# Refining a minibinder against a gamma-glutamylcyclotransferase family protein

A leucine on a strand near the target's N terminus lay among the aliphatic and aromatic side chains of a 64-residue minibinder. The target was a gamma-glutamylcyclotransferase family protein from Aquipuribacter, possibly just one domain of it. All structures and binding effects here were computed, not measured.

Target sequence: MTGTLLVPVAGRRTPLLLAVYGTLRRGCRNAGVLAGCRHLGDGEVAGTLHEVSVPREQLGYGYPLLVLDDAPGPAGAGGRVRVEVYGVDDPATLLALDELEDYDPDDPSGSEYVRVVVPLLSGWPGAPEQVQVYVHAGEPSRRGPVLPGGDWYLHAGERA

Starting binder: MAALRARVRRRNGVYIAEPFEDDDDSRRVVFVGREFPDGTVRFTAYDRDDPLDYTEYEARDVEQ

Here is the predicted structure of the unmutated complex.
Amino acid sequence: MTGTLLVPVAGRRTPLLLAVYGTLRRGCRNAGVLAGCRHLGDGEVAGTLHEVSVPREQLGYGYPLLVLDDAPGPAGAGGRVRVEVYGVDDPATLLALDELEDYDPDDPSGSEYVRVVVPLLSGWPGAPEQVQVYVHAGEPSRRGPVLPGGDWYLHAGERA
Amino acid sequence: MAALRARVRRRNGVYIAEPFEDDDDSRRVVFVGREFPDGTVRFTAYDRDDPLDYTEYEARDVEQ
Repeated sequence: MTGTLLVPVAGRRTPLLLAVYGTLRRGCRNAGVLAGCRHLGDGEVAGTLHEVSVPREQLGYGYPLLVLDDAPGPAGAGGRVRVEVYGVDDPATLLALDELEDYDPDDPSGSEYVRVVVPLLSGWPGAPEQVQVYVHAGEPSRRGPVLPGGDWYLHAGERA
Repeated sequence: MAALRARVRRRNGVYIAEPFEDDDDSRRVVFVGREFPDGTVRFTAYDRDDPLDYTEYEARDVEQ
């Protein structure tokens, strides 16, 4: 029988380190979900930040999507996205985060967003090499305009 | 920590792995992954009984 062989690697146990880039960031509408978690530092992850395609007028708010590059491009063609990194040590908090992000770990194929491990870039002294981040895996039509600069703070709150 | 075989599909920039012929002992293993800059594809699996603890897997081709 064919198929892909998955081989476990060293480091099977780590604290869950969550990187957030949007409405979970400090001062944003969902930051309260992380109130019991310690902010460890800031950094970047590779990817492109899009606003959701449904207009803010219709939803009453805006929120970003993180898209990982799916295909090769020029070096640096993918963007960098500003993140805040938290330590999550409470299972109830993790379940609330997954629910907020519409990620069902029992059905990743049916989930609009999934949580994946990615390298942490531009971290702080002693920062972890890898963090988990929610990425858009659902319908591409939900991906609205690219948010230039890769930093939700430049676009959040309508400032307008 | 045992190697396992899975059907791997790519969906919108992420990889999802579904183990063949799941057994009851490995129930609800969640395998979501991505390609890393060095070209390896790695997956994360979570135990439903301890979702804060996870195992990383690296994909290897089965001969050919």

The binder's strands paired with the target's N-terminal strand, while its other side chains reached nearby strands, loops and short helices. Each variant carried replacements in the binder and was compared with the parent, the best design up to that point.

## Variant 1

Alanine 3 to arginine was paired with arginine 34 to glutamine. The alanine had touched target Val7, and the arginine target Leu68 and Val118.

The variant scored level with the parent, which was kept. Arg3 added target Leu5, and Gln34 retained both neighbours, suggesting that this hydrophobic patch did not need a charge.

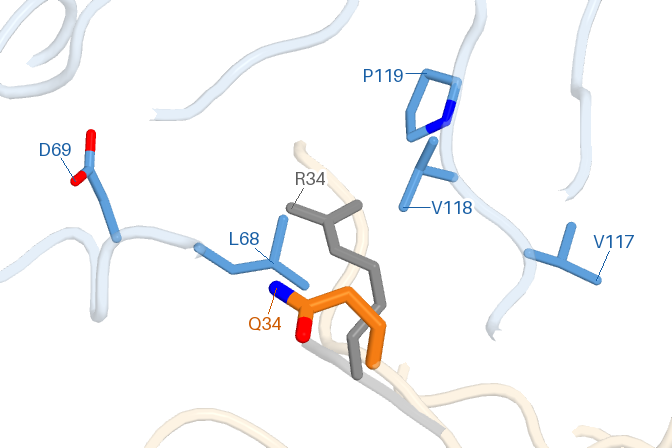
Arginine 34 to glutamine near target Leu68 and Val118, with the old side chain gray, the new one orange and target residues blue. The close-ups each come from a single predicted structure, whose polar contacts are dashed; a bond that most other predictions lack is treated as absent in the text.

## Variant 2

The same positions changed again, alanine 3 to glycine and arginine 34 to leucine, along with arginine 60 to asparagine. Arg60 had formed a backbone hydrogen bond with target Leu5 and rested against Val7.

Predicted affinity was essentially unchanged, so the parent stayed. Gly3 only grazed the target and Asn60 lost steady contact, while Leu34 added target Val116. Gains and losses may have cancelled.

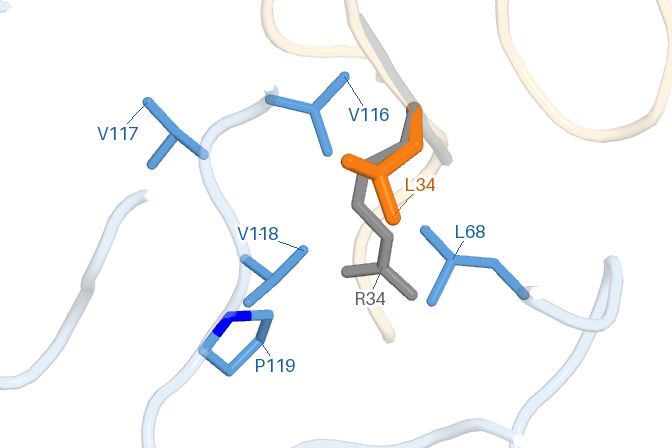
Arginine 34 to leucine beside target Leu68, Val116 and Val118.

## Variant 3

Isoleucine 16 to phenylalanine came with valine 30 to alanine. Ile16 had lain against target Pro108 and Ser109, and Val30 against target Pro105.

This variant scored far above the parent and replaced it. Phe16 kept both contacts and extended to target Val114, while Ala30 still touched Pro105. A broad ring plausibly covered the proline and valine surface better, although the smaller residue at 30 may also have helped.

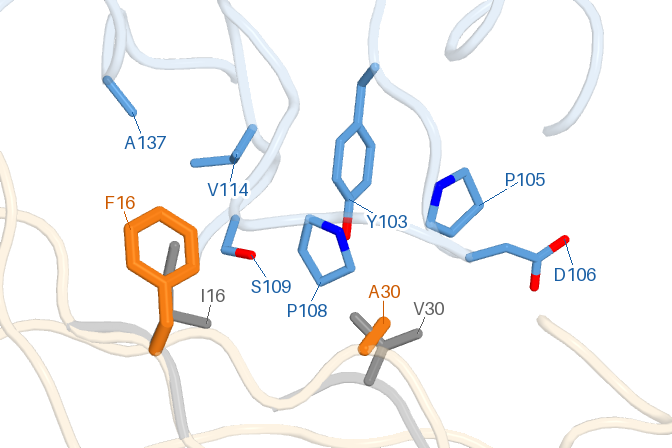
Isoleucine 16 to phenylalanine and valine 30 to alanine near target Pro105, Pro108, Ser109 and Val114.

## Variant 4

The replacements were glutamate 35 to arginine, leucine 52 to phenylalanine and glutamate 56 to threonine. Glu35 had no steady contact, and Leu52 touched target Asp89, Asp90 and Pro91. Glu56 paired its backbone with target Val9, formed a salt bridge with Arg13 and hydrogen-bonded to Gln130.

Predicted affinity was higher, making this the new parent. Phe52 also reached target Arg13, Pro15, Leu16, Val88 and Leu94, and made a backbone hydrogen bond with Thr14. Thr56 gave up the polar side-chain links but paired with target Val9 and Ala10; Arg35 merely brushed target Asp70. A fuller pocket and threonine's preference for strands could both have contributed.

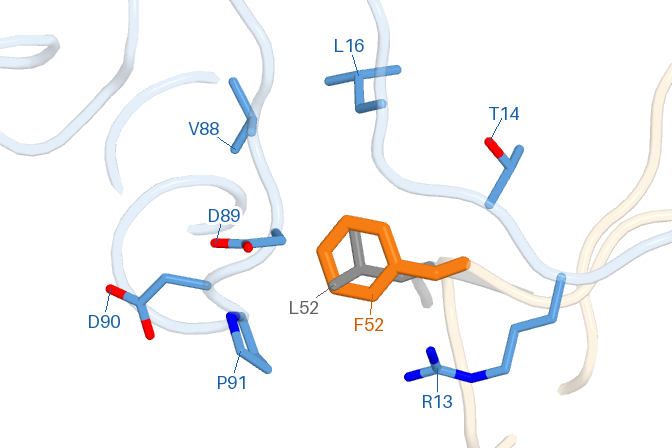
Leucine 52 to phenylalanine among target Arg13, Leu16, Val88 and Pro91.

## Variant 5

Phenylalanine 16 to valine was combined with alanine 30 to tyrosine. Phe16 had covered target Pro108, Ser109 and Val114, and Ala30 had touched target Pro105.

The score fell far below the parent's. Val16 hardly reached the target, and Tyr30 lay against target Asp106, Asp107 and Pro108 instead of Pro105. Putting the bulk at position 30 apparently could not substitute for the ring at 16.

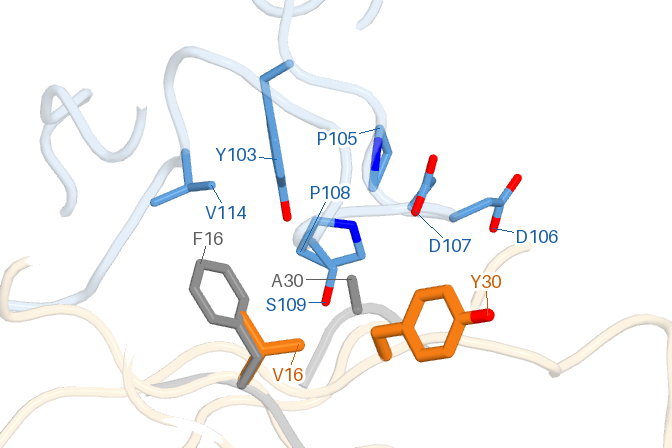
Alanine 30 to tyrosine and phenylalanine 16 to valine near target Pro105, Asp107 and Pro108.

## Variant 6

Here alanine 30 to asparagine accompanied tyrosine 46 to phenylalanine. Ala30 had rested on target Pro105, and Tyr46 had hydrogen-bonded to target Gln132.

The variant scored below the parent. Asn30 hydrogen-bonded to target Tyr103 and the Pro105 backbone, while Phe46, lacking a hydroxyl, traded the Gln132 bond for contact with Pro105. That lost bond or the larger residue at 30 may have outweighed the gains.

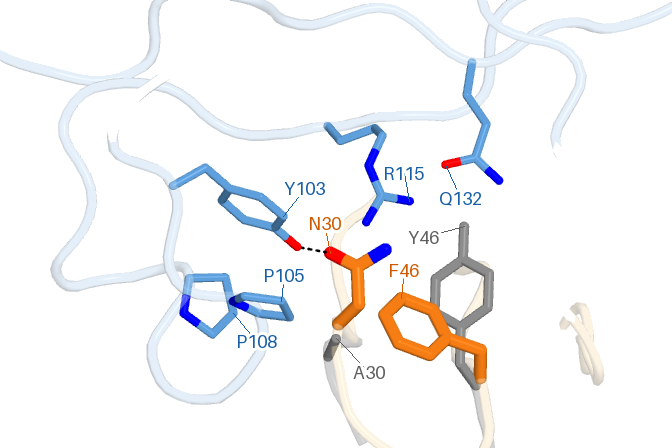
Alanine 30 to asparagine and tyrosine 46 to phenylalanine near target Tyr103, Pro105 and Gln132.

## Variant 7

Alanine 2 to arginine was tested with tyrosine 54 to glutamate. Ala2 had grazed target Pro8. Tyr54 had touched target Arg12 and Thr14 and hydrogen-bonded to Arg12, including through its backbone.

The pair scored above the parent and was carried forward. Arg2 still only grazed Pro8, and Glu54 kept just the backbone bond. Elsewhere, binder Asn12 gained a hydrogen bond to target Arg143, and binder Ala30 a backbone bond to target Pro105. A negative charge near target Arg12 and Arg13 may have helped, but the local contacts did not explain the gain.

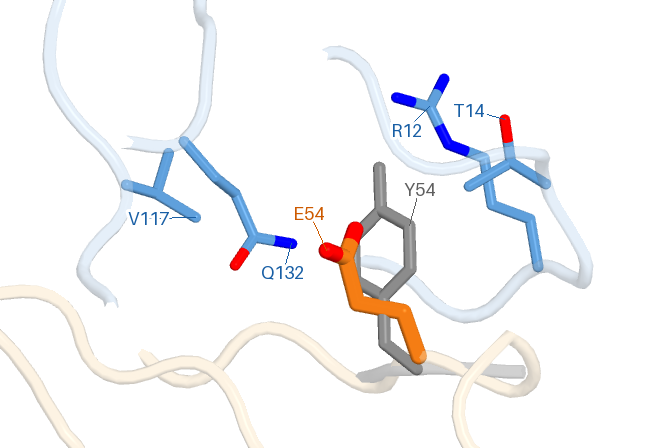
Tyrosine 54 to glutamate near target Arg12 and Thr14.

## Variant 8

Valine 32 to arginine came with arginine 48 to lysine. Val32 had sat against target Pro108 and Val116, whereas Arg48 had no steady contact.

Predicted affinity was lower. Lys48 also stayed clear of the target. Arg32 hydrogen-bonded to target Gln132 and the Arg115 backbone, but left Val116 and brought its charge close to that of Arg115. Repulsion probably offset the new bonds.

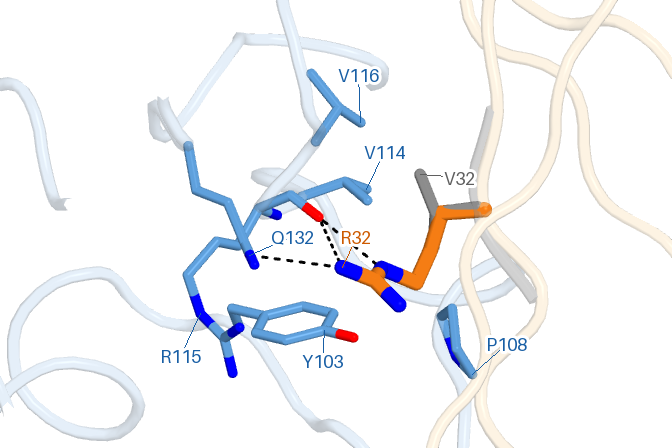
Valine 32 to arginine near target Val116, Arg115 and Gln132.

## Variant 9

Valine 32 to arginine, at the contact with target Pro108 and Val116, was next paired with methionine 1 to leucine. Met1 had spanned target Pro8, Ala10 and Gly11.

This combination also scored below the parent. Leu1 kept only Pro8, and Arg32 again approached target Arg115. A similar result with a different partner pointed toward the arginine as the cause.

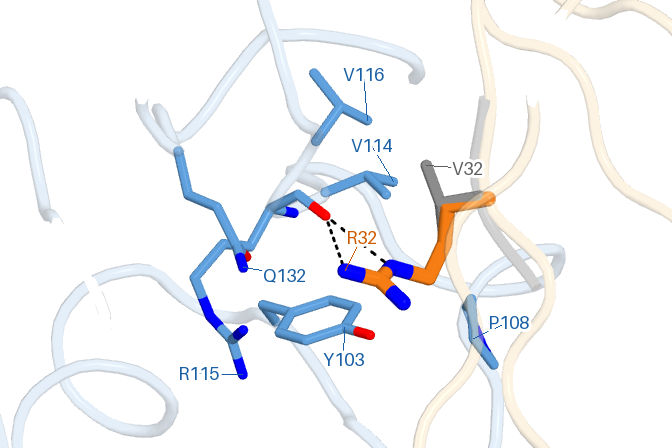
Valine 32 to arginine beside target Pro108, Val114 and Arg115.

## Variant 10

Serine 26 to isoleucine was joined by aspartate 53 to glutamate. Ser26 had no steady contact, and Asp53 only skimmed target Arg12 and Arg13.

The score hardly moved, and the parent was retained. Neither new side chain engaged the target any further, as might be expected at the fringe of an interface.

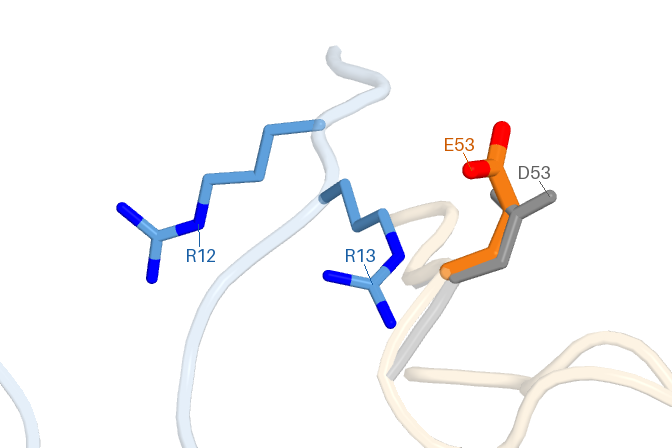
Aspartate 53 to glutamate near target Arg12 and Arg13.

## Variant 11

This variant carried alanine 6 to leucine and aspartate 53 to tryptophan. Ala6 had paired its backbone with target Thr4 and touched Leu6, while Asp53 lay at the edge of target Arg12 and Arg13.

Predicted affinity matched the parent's, and neither replacement was kept. The new leucine preserved the backbone bond but lost the contact with target Leu6. Trp53 settled against both arginines, perhaps too exposed to add much.

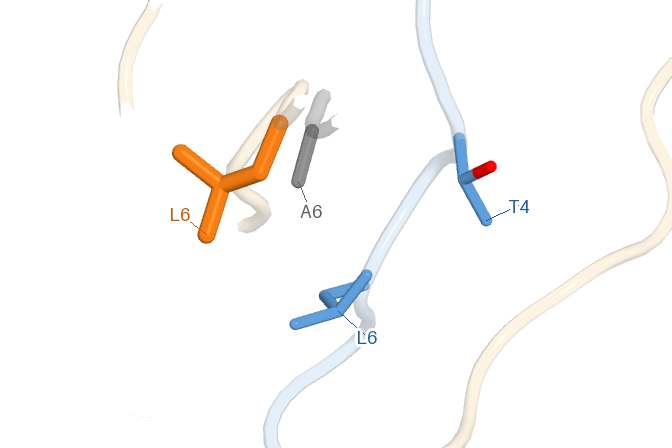
Alanine 6 to leucine near target Thr4 and Leu6.

## Variant 12

Arginine 11 to serine was made together with valine 32 to arginine. Arg11 had hydrogen-bonded to the backbone of target Ser109, Ser111 and Ala137, and Val32 had touched target Pro108 and Val116.

The variant scored far below the parent. Ser11 was too short to do more than brush Ala137, and Arg32 again neighboured target Arg115. The drop exceeded those of variants 8 and 9, suggesting that the bonds from Arg11 mattered.

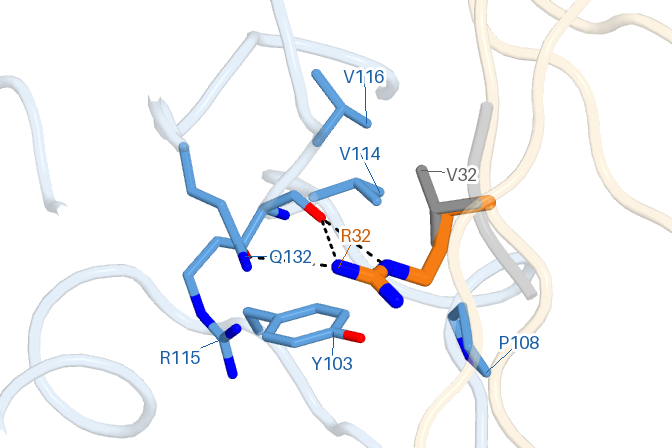
Valine 32 to arginine near target Pro108, Arg115 and Gln132.

## Variant 13

Glycine 33 to tyrosine accompanied phenylalanine 36 to isoleucine. Gly33 had barely met target Val116, while Phe36 lay across target Val117, Val118, Pro119 and Gln130.

Predicted affinity was much lower. Neither new residue held a steady contact. Losing the ring probably uncovered a hydrophobic patch, and a tyrosine in place of glycine may also have disturbed the binder's strand.

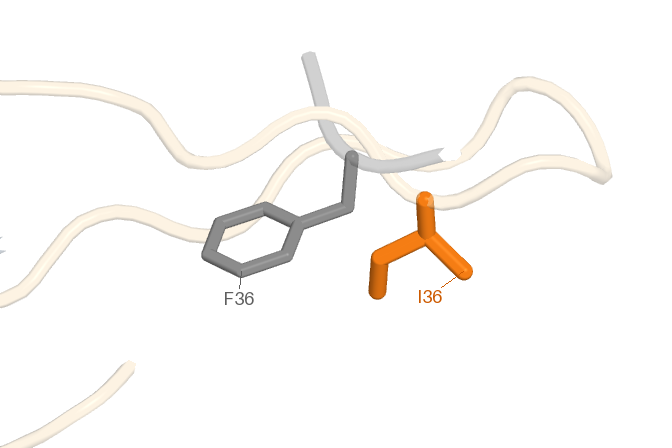
Phenylalanine 36 to isoleucine, with the old binder laid onto the new pose and no target residue close enough to draw.

## Variant 14

Phenylalanine 52 to tyrosine was combined with aspartate 53 to glutamate. Phe52 had occupied the pocket lined by target Pro15, Val88, Pro91 and Leu94, and Asp53 had grazed target Arg12 and Arg13.

The two designs scored about equally, so the parent remained. Tyr52 hydrogen-bonded to the target Val88 backbone but lost several contacts, including Pro15 and Leu94; Glu53 stayed peripheral. The pocket seemed to accept either ring.

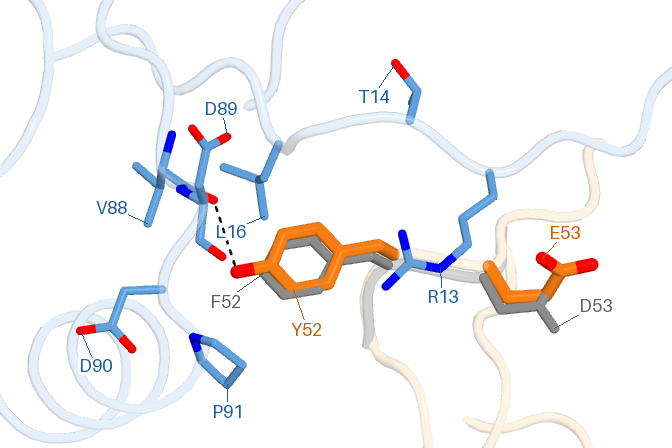
Phenylalanine 52 to tyrosine and aspartate 53 to glutamate near target Arg13, Val88 and Pro91.

## Variant 15

Phenylalanine 43 to tyrosine came with aspartate 53 to tryptophan. Phe43 had touched target Leu6, and Asp53 had just reached target Arg12 and Arg13.

No clear difference in predicted affinity emerged, leaving the parent in place. Tyr43 kept the Leu6 contact, and Trp53 again rested on the arginines. Both positions appeared to have room for these larger side chains.

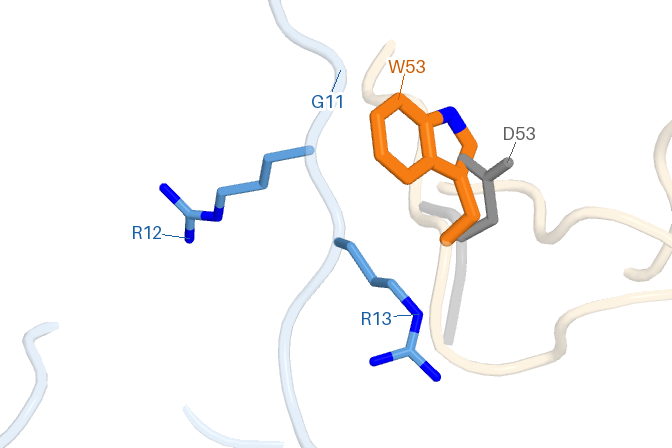
Aspartate 53 to tryptophan beside target Arg12 and Arg13.

## Variant 16

The replacements were tyrosine 15 to phenylalanine and phenylalanine 31 to alanine. Tyr15 had lightly touched target Asp70, and Phe31 had pressed against target Leu6.

This variant scored far below the parent. Both positions lost steady contact, and neighbouring binder Ala30 came away from target Pro105. Removing the ring at 31 was the likelier cause, since it could have supported the binder's loop as well as covering Leu6.

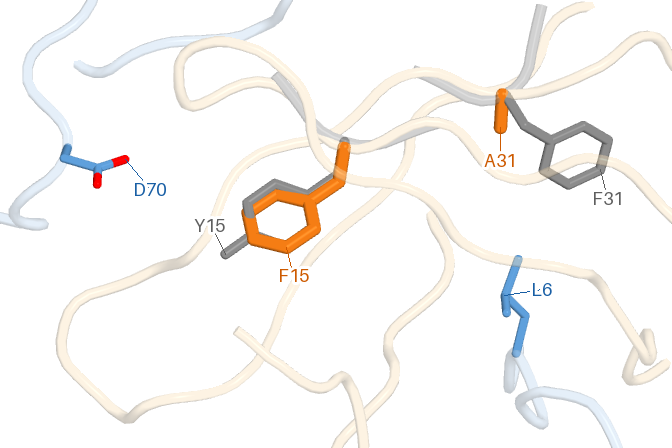
Phenylalanine 31 to alanine and tyrosine 15 to phenylalanine near target Leu6 and Asp70.

## Variant 17

Valine 32 to arginine was tested with aspartate 53 to glutamate and glutamate 63 to proline. Val32 had touched target Pro108 and Val116, Asp53 had skimmed target Arg12 and Arg13, and Glu63 had no steady contact.

The result was a score below the parent's. Glu53 touched target Arg13 and Pro63 grazed Thr4, while Arg32 again sat near Arg115. Since Glu53 had been tolerated before, charge repulsion remained the simplest explanation.

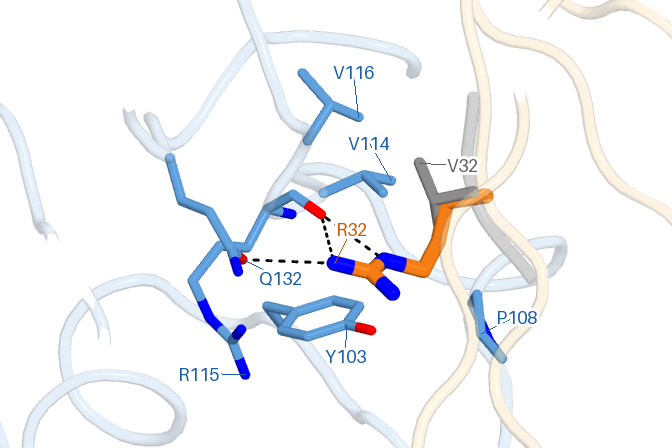
Valine 32 to arginine next to target Val114, Arg115 and Gln132.

## Variant 18

Alanine 30 to valine, valine 32 to arginine and threonine 55 to isoleucine were made together. Ala30 had touched target Pro105 and bonded to its backbone, Val32 had met target Pro108 and Val116, and Thr55 had brushed target Pro8, Ala10 and Gly11.

Predicted affinity was far lower. Val30 added target Pro108 but lost the backbone bond, and Ile55 remained marginal. Arg32 hydrogen-bonded to target Tyr103 while staying near Arg115. Crowding at 30 may have compounded the repulsion.

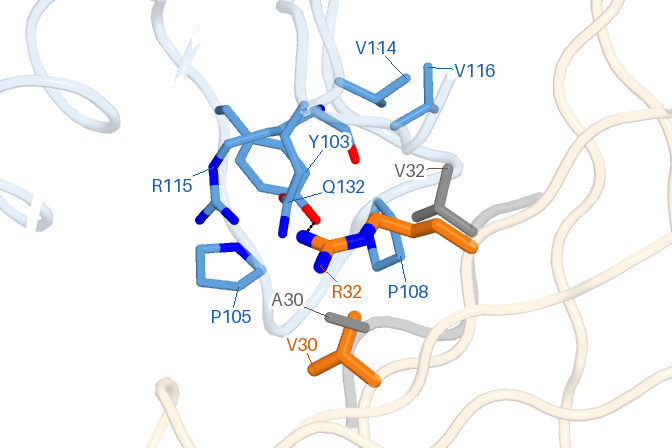
Valine 32 to arginine and alanine 30 to valine near target Tyr103, Pro105, Pro108 and Arg115.

## Variant 19

Phenylalanine 31 to valine was combined with proline 37 to valine and tyrosine 57 to valine. Phe31 had touched target Leu6, Pro37 target Pro119, and Tyr57 target Leu6, Val7 and Pro8.

The variant fell far below the parent in score. Val31 shifted to target Arg115 and Val116, Val37 lost contact, and Val57 kept only target Val7. Stripping aromatic cover from target Leu6 was a likely cause, though no replacement was tested alone.

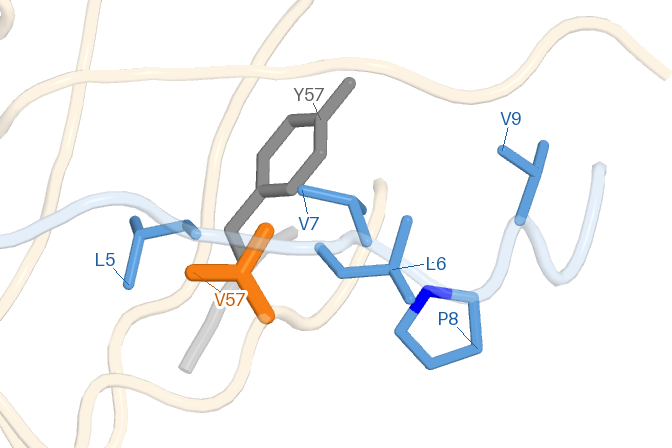
Tyrosine 57 to valine near target Leu6, Val7 and Pro8.

## The best design

Variant 7 was the best overall and scored far above the starting binder, with a confidently predicted interface. It carried Phe16 and Ala30 from variant 3, Arg35, Phe52 and Thr56 from variant 4, and its own Arg2 and Glu54.

Final binder: MRALRARVRRRNGVYFAEPFEDDDDSRRVAFVGRRFPDGTVRFTAYDRDDPFDETTYEARDVEQ

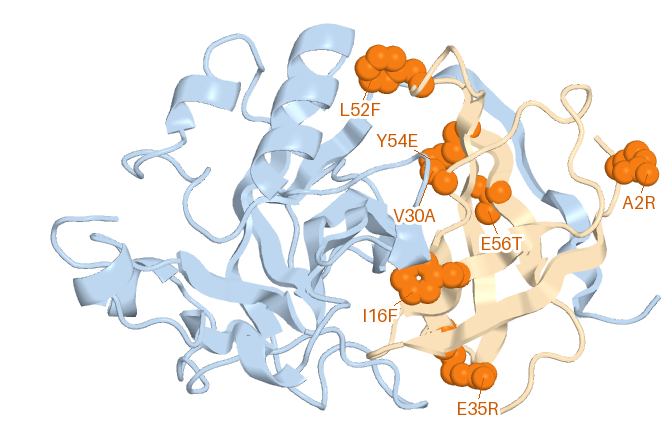
The final complex, with the target pale blue, the binder pale orange and side chains that differ from the start as orange spheres.

## What this target wants

The predictions favored backbone pairing with the target's N-terminal segment through binder positions 4, 6, 54, 56, 58 and 60, supported by aromatic side chains. Binder Phe31, Phe43 and Tyr57 surrounded target Leu6. Phe16 covered target Pro108 and Val114, Phe36 lay along target Val117 to Pro119, and phenylalanine or tyrosine at 52 filled the pocket by target Val88 and Pro91.

They also favored a small residue at binder position 30, valine at 32, and Arg11 reaching the target backbone at Ser109, Ser111 and Ala137, with Tyr46 bonded to target Gln132. Binder positions 3, 34 and 53 accepted varied chemistry. Because replacements always came in groups, these individual assignments remained inferences.

The changes to avoid, according to the predictions, were shrinking the interface rings, shortening Arg11, enlarging position 30 and placing an arginine at 32 beside target Arg115, even when it brought new hydrogen bonds.